# Designing a minibinder for yeast REV1

The target is the UmuC domain of the DNA repair protein REV1 from Saccharomyces cerevisiae.

Target sequence: IFHIDFDCFFATVAYLCRSSSFSACDFKRDPIVVCHGTKNSDIASCNYVARSYGIKNGMWVSQAEKMLPNGIKLISLPYTFEQFQLKSEAFYSTLKRLNIFNLILPISIDEAVCVRIIPDNIHNTNTLNARLCEEIRQEIFQGTNGCTVSIGCSDSLVLARLALKMAKPNGYNITFKSNLSEEFWSSFKLDDLPGVG

Starting binder sequence: SPKLMKIANILARLVRQLNREFVGDPDTPEGREFIRQLREARSLEEWEEPIERLEDYLLEENKDDPDKKKDIRRLIKKLLEILKELFREIFN

The two are predicted to dock like this:
């Protein structure tokens, strides 16, 4: 199972489609949010620069502004719903084009659960799954013209979701139950260690 | 409910994917009937029964291909496991 999720979907798409008035804005440097443009609006999405200051989805813009140091301005971008839909269509079209999944479960506009059945003459290894994760991420980045995803890979949905949480942002994590002991499992819950497949 | 409708729509798309792969036509009368039953379902058990009948249909359509029959069984087993987890999350 491959659980695939955009890293900060609305923020990334709004940035890529931003007007020229935001031309100086830099996604890797500036704290960026998507909201309806008022201080009393909720943050729909925020980039990882914003998250590094403790800003979270669901906060009011005015609350988020108070979390920034003096001299650092919060960049607020508008919703780009048409572009959200176009990027989602590109994401799902890419997953189908790769022709490596037996099932693609479209959980939402920015999230899919994909099933791949390994042929009997091929061993299911970390190396194989790592190559697939890198290929999937690269092809989605190209097909969406700049959107990044993270991937959790496992033999169950529960573990794939835990692996996905460990992988974010812009990464992948492979965690199979067969590589977990009771002691390792307890350590994983305490230390948030990367899984091995 | 909105949550049940979301799962039913996901399952409808999966029926089309499975029919495309194993029947060669995503839009068959049998496929439309499975989709109708899945959309009317209100419990995990009411989803499982149409999915098990879908498996039987796909196996019969591929009765002369042991590799495809094996793939069908593995995919349906995995789908049912995923569905149980999705249902648990929605109602717990």
């Amino acid at each position: 199972i491959f659980h695939i999720d955009f890293d900060c979907f609305f923020a990334t798409v709004a940035y890529l489609c931003r007007s020229s008035s935001f031309s100086a804005c830099d996604f890797k440097r500036d704290p960026i949010v998507v909201c309806h443009g008022t201080k009393n609006s909720d943050i729909a999405s925020c980039n990882y620069v914003a998250r590094s200051y403790g800003i979270k989805n669901g906060m009011w813009v005015s609350q988020a502004e108070k979390m920034l140091p003096n001299g650092i301005k919060l960049i607020s971008l508008p919703y780009t719903f048409e572009q959200f839909q176009l990027k989602s269509e590109a994401f799902y079209s890419t997953l189908k084009r790769l022709n490596i999944f037996n099932l693609i479960l479209p959980i939402s506009i920015d999230e899919a659960v994909c099933v791949r059945i390994i042929p009997d003459n091929i061993h299911n290894t970390n190396t194989l799954n790592a190559r697939l994760c890198e290929e999937i991420r690269q092809e989605i980045f190209q097909g969406t013209n700049g959107c990044t995803v993270s991937i959790g890979c496992s033999d169950s949905l529960v573990l794939a979701r835990l692996a996905l949480k460990m992988a974010k942002p812009n990464g992948y994590n492979i965690t199979f139950k067969s590589n977990l002991s009771e002691e390792f499992w307890s350590s994983f819950k305490l230390d948030d260690l990367p899984g091995v497949g | 409910s909105p949550k049940l409708m979301k799962i039913a729509n996901i399952l409808a798309r999966l029926v089309r994917q499975l029919n495309r792969e194993f029947v060669g036509d995503p839009d068959t009368p049998e496929g439309r009937e499975f989709i109708r039953q899945l959309r009317e379902a209100r419990s995990l058990e009411e989803w499982e029964e149409p999915i098990e009948r879908l498996e039987d249909y796909l196996l019969e359509e591929n009765k002369d291909d042991p590799d495809k029959k094996k793939d069908i069984r593995r995919l349906i087993k995995k789908l049912l496991e995923i569905l149980k987890e999705l249902f648990r999350e929605i109602f717990n």

All structures and binding effects described here are predicted by computation, not measured.

## The patch around target L103 and L105

Variant 1. Binder L14 and L18 both touch target L103, and L14 also meets target L105. Are L to H at position 14 and L to V at position 18 likely to hurt the interaction?

Prediction: Yes, severely. No reliable bound arrangement emerges. A polar histidine and a shorter valine may cover this hydrophobic patch poorly.

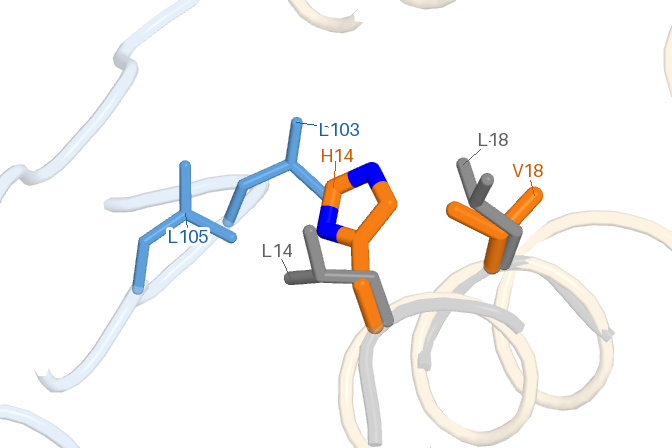
L to H at position 14 and L to V at position 18, with the old binder overlaid on the new pose: old side chains gray, new ones orange, target L103 and L105 blue. Each close-up shows one of several predicted models, with close polar atoms joined by dashes; a bond that most other predictions lack is treated as absent in the text.

Variant 2. Binder I10 lies against target L105, P106 and I107, and binder I82 against target I1. Do I to A at position 10 and I to V at position 82 sacrifice binding strength?

Prediction: Yes, a great deal. The binder's placement becomes uncertain, perhaps because both substitutions remove nonpolar surface.

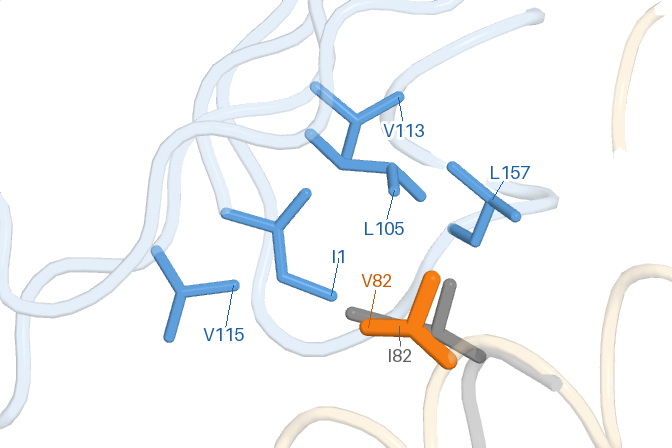
I to V at position 82, with target I1, L105 and V113.

Variant 3. Binder L14 touches target L103 and L105, and binder L75 touches target N102, L103 and I117. What is the expected effect of L to A at position 14 and L to I at position 75?

Prediction: Greatly enhanced binding, making this the best design so far. Binder A14 only grazes its partners, while I75 keeps all of its own. Binder L79 now reaches target L103 and L105, and binder I82 reaches L105 too. Together, the substitutions may let helix 4 settle closer.

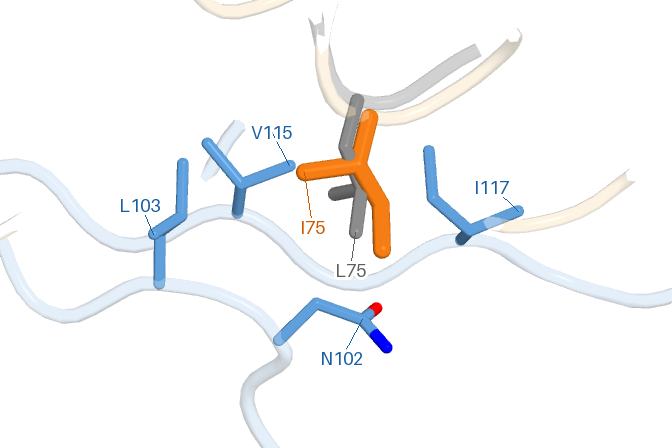
L to I at position 75, with target N102, L103 and I117.

## The target loop from I117 to D120

Variant 4. Binder I10 contacts target L105 and I107, and binder A14 grazes target L103 and L105. Binder R74 touches target I117, hydrogen-bonds to the I118 backbone and forms a salt bridge with D120. Is binding gained or reduced with I to F at position 10, A to I at position 14 and R to K at position 74?

Prediction: Sharply reduced, with no dependable pose. The larger side chains on helix 1 may crowd the interface.

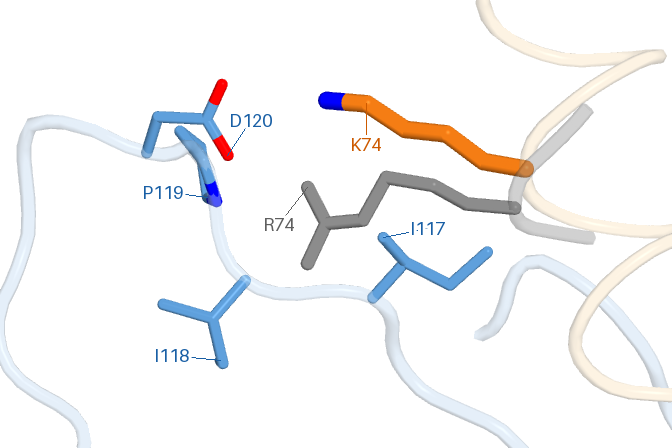
R to K at position 74, with target I117 through D120.

Variant 5. Binder R74 holds that loop, while I90 has no steady partner. Are R to K at position 74 and I to R at position 90 likely to hurt the interaction?

Prediction: No, it stays about the same, and neither is kept. Binder K74 loses the backbone bond but retains target I117 and D120, which may suffice. Binder R90 brushes target I107, and binder R20 sits near the like-charged target K96.

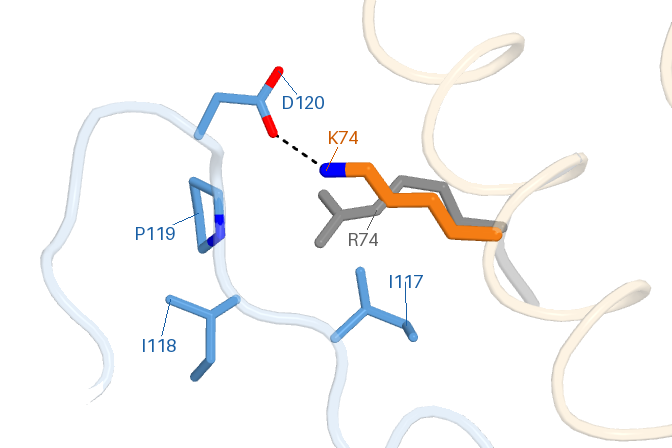
R to K at position 74, beside target I117, I118 and D120.

Variant 6. Binder I10 rests on target L105 and I107, and binder R74 on the loop. Do I to L at position 10 and R to K at position 74 sacrifice strength?

Prediction: Yes, binding weakens. Binder L10 keeps the same partners and K74 again loses the backbone bond, while other nonpolar contacts with target I1, I104 and L157 lapse. Since variant 5 tolerates the lysine, leucine's different branching is the likelier cause.

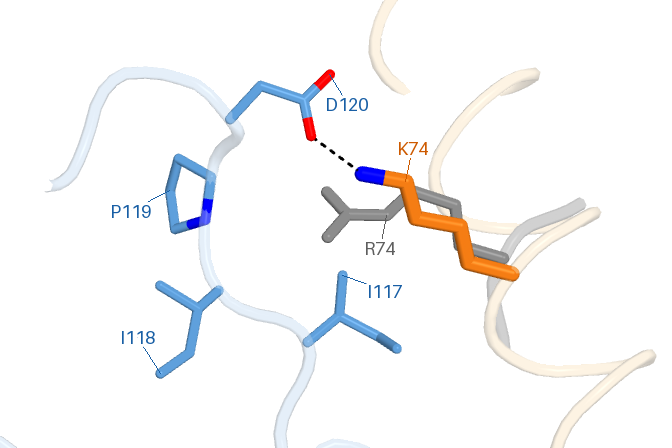
R to K at position 74, near target I117, P119 and D120.

## Around target P106 and R161

Variant 7. Binder R13 touches target P106, while binder R88 has no lasting contact. What is the expected effect of R to S at position 13 and R to A at position 88?

Prediction: Slightly enhanced binding, and both carry forward. Binder S13 still meets target P106 and binder A88 stays clear, so the contacts do not explain the gain.

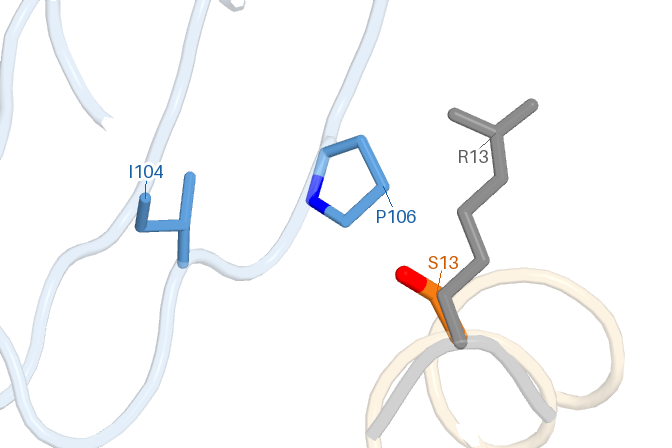
R to S at position 13, with target I104 and P106.

Variant 8. Binder K69 and D71 lack steady partners, and E89 forms a salt bridge with target R161. Is binding gained or reduced with K to R at position 69, D to L at position 71 and E to I at position 89?

Prediction: Slightly gained, and all three join the best design so far. Binder R69 stays free, L71 meets target I117, and binder I89 lies against target L157 and R161. Binder E85 adds a hydrogen bond to the target's V158 backbone. Extra nonpolar contact may outweigh the lost salt bridge.

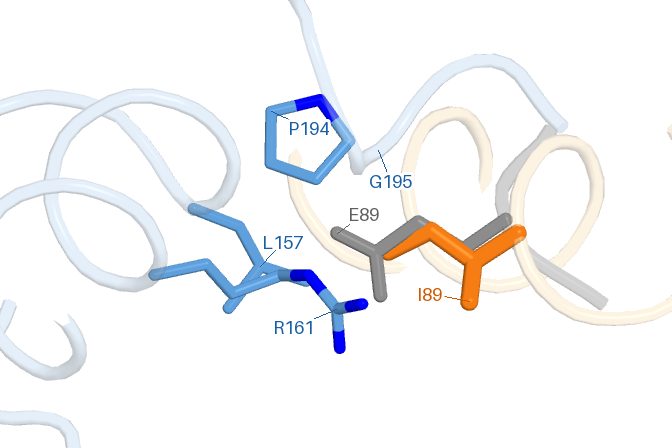
E to I at position 89, with target L157 and R161.

Variant 9. Binder I10 covers target L105 and I107. Binder Q17 touches target L103 and I104, hydrogen-bonding to the latter's backbone. Are I to S at position 10 and Q to V at position 17 likely to hurt the interaction?

Prediction: Yes, badly. Binder S10 and S13 bond to the target backbone at P106 and I104 respectively, while binder V17 merely skims target N102. The new bonds apparently cannot replace the hydrophobic cover and glutamine's reach.

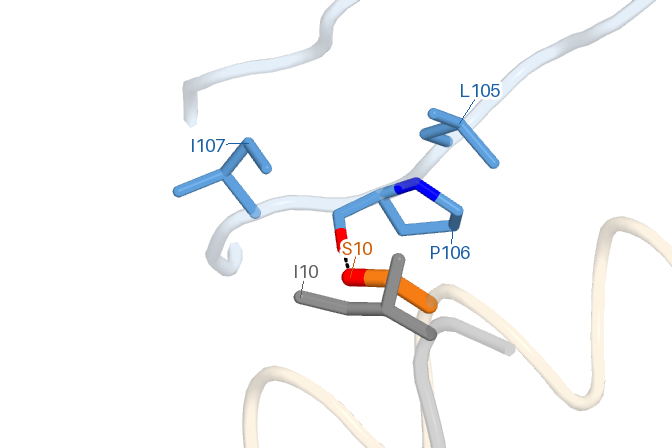
I to S at position 10, with target L105, P106 and I107.

Variant 10. Binder S13 meets target P106, and binder I89 meets target L157 and R161. Do S to T at position 13 and I to E at position 89 sacrifice strength?

Prediction: No, strength is roughly preserved, though neither is kept. Binder T13 touches target P106, and binder E89 restores the salt bridge with target R161, seemingly a fair trade for nonpolar contact.

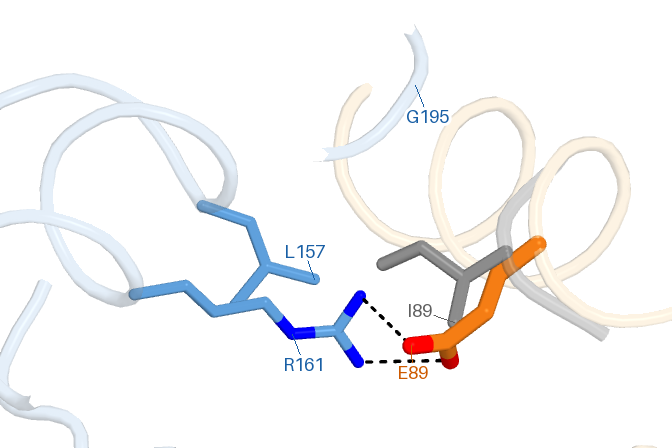
I to E at position 89, with target L157 and R161.

Variant 11. Binder Q17 contacts target L103 and I104, and binder E85 contacts target L157 and V158, both using backbone hydrogen bonds. What is the expected effect of Q to V at position 17 and E to F at position 85?

Prediction: Greatly diminished binding. Binder V17 hardly reaches target N102, while binder F85 spreads over target L157, V158, R161 and G195. Neither side chain can hydrogen-bond, which may explain the loss.

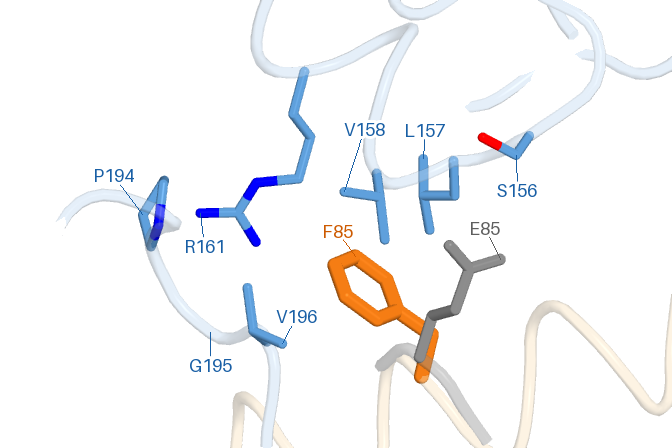
E to F at position 85, with target L157, V158, R161 and G195.

## Target I107 and the interface edges

Variant 12. Binder K6 leans on target I107, and binder R74 engages target I117, I118 and D120. Is binding gained or reduced with K to V at position 6 and R to I at position 74?

Prediction: Reduced. Binder V6 scarcely meets target I107, and binder I74 keeps only target I117. Binder K70 also loses its salt bridge, so leaving target D120 unpaired probably contributes.

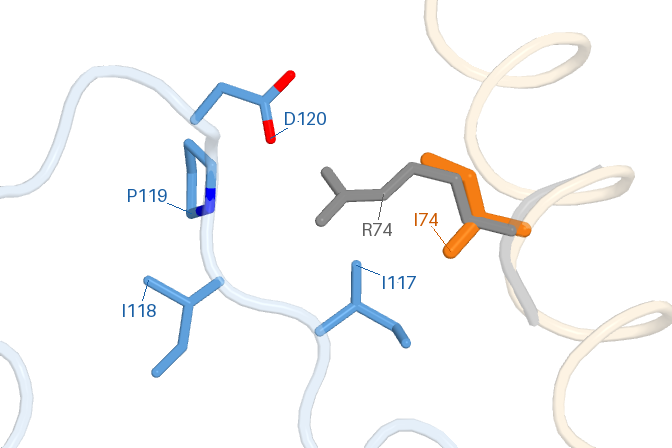
R to I at position 74, with target I117 through D120.

Variant 13. Binder S13 touches target P106, binder L86 target I107 and L157, and binder I89 target L157 and R161. Are S to V at position 13, L to V at position 86 and I to D at position 89 likely to hurt the interaction?

Prediction: No, it changes little, and none is kept. Binder V13 retains target P106, while binder V86 only brushes target L157. Binder D89 pairs with target R161, touches P194 and G195, and bonds to the G195 backbone, possibly compensating.

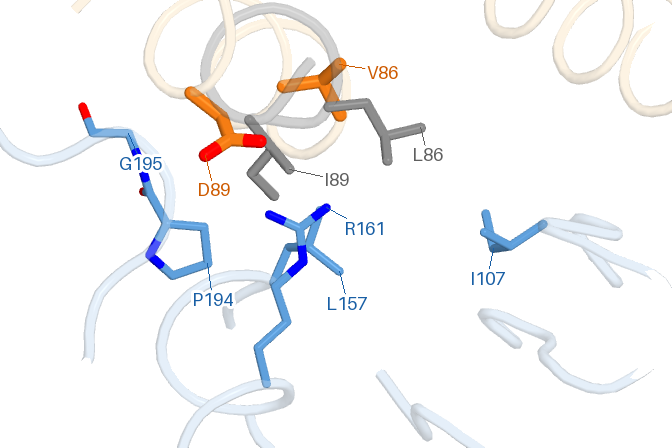
I to D at position 89 and L to V at position 86, with target L157, R161 and G195.

Variant 14. Binder K6 touches target I107, and binder Q17 target L103 and I104. Do K to F at position 6 and Q to F at position 17 sacrifice strength?

Prediction: No, it holds about level, and neither carries forward. Binder F6 keeps target I107, and binder F17 covers target N102, L103 and I104. Unlike valine, the ring may bury enough surface to offset the lost backbone bond.

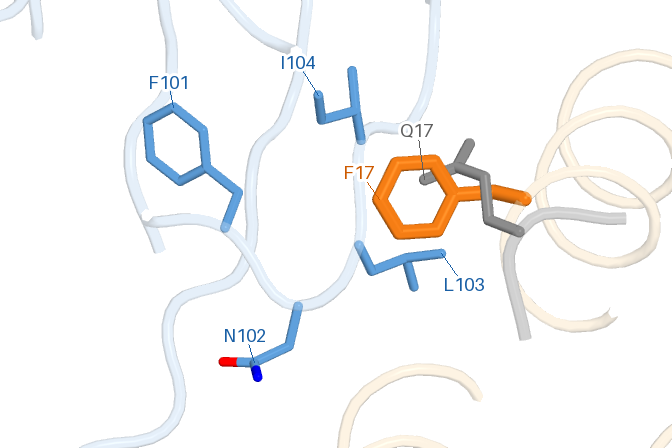
Q to F at position 17, with target F101 through I104.

Variant 15. Binder S13 meets target P106, binder I89 meets target L157 and R161, and binder N92 has no steady partner. What is the expected effect of S to E at position 13, I to Q at position 89 and N to Q at position 92?

Prediction: Essentially none, and none is kept. Binder E13 still touches target P106, binder Q89 hydrogen-bonds to target R161, and binder Q92 stays free. These positions appear permissive.

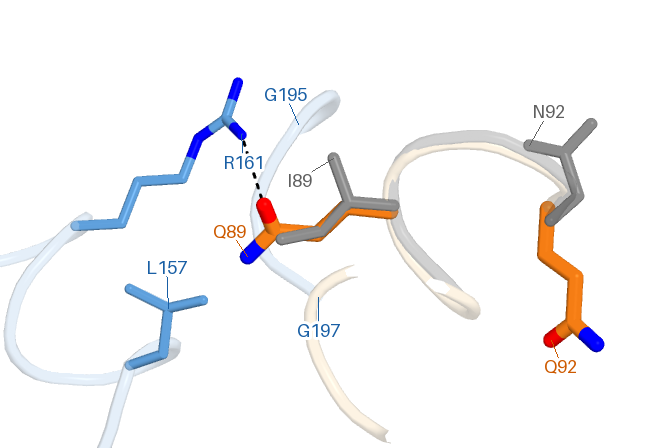
I to Q at position 89 and N to Q at position 92, with target L157, R161 and G195.

## The whole interface

The best design overall is variant 8, which includes the substitutions of variants 3 and 7. It is predicted to bind far better than the start, with a confidently modelled interface.

Final sequence: SPKLMKIANILASAVRQLNREFVGDPDTPEGREFIRQLREARSLEEWEEPIERLEDYLLEENKDDPDKRKLIRRIIKKLLEILKELFAIIFN

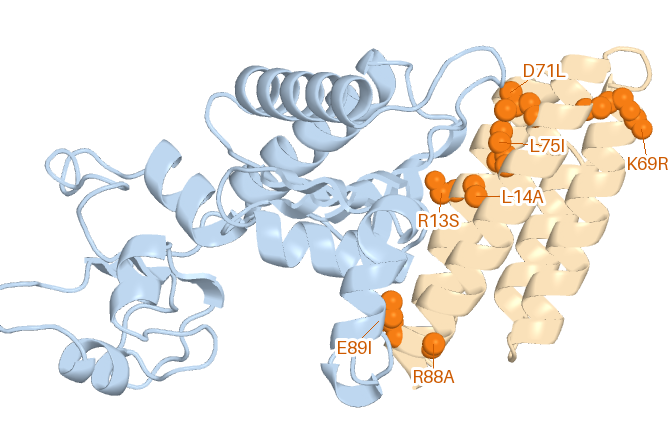
The final complex, with the target pale blue, the binder pale orange and side chains that differ from the start as orange spheres.

The predictions favor a hydrophobic center, with binder I10, L18, I75, L79, I82 and L86 covering target I1, L103, L105, I107 and L157. The largest gain pairs a small alanine at position 14 with isoleucine at 75.

Around this center, they favor a positive side chain at position 74 for target D120, and binder Q17, K78 and E85 bond to the target backbone. Phenylalanine also appears acceptable at 17. Position 13 tolerates varied side chains, and position 89 can meet target R161 with a nonpolar, acidic or amide group.

The predictions argue against replacing binder I10, and against histidine or isoleucine at 14, valine at 6, 17, 18 or 82, isoleucine at 74 and phenylalanine at 85. Each appears only alongside other substitutions, so its individual cost remains uncertain.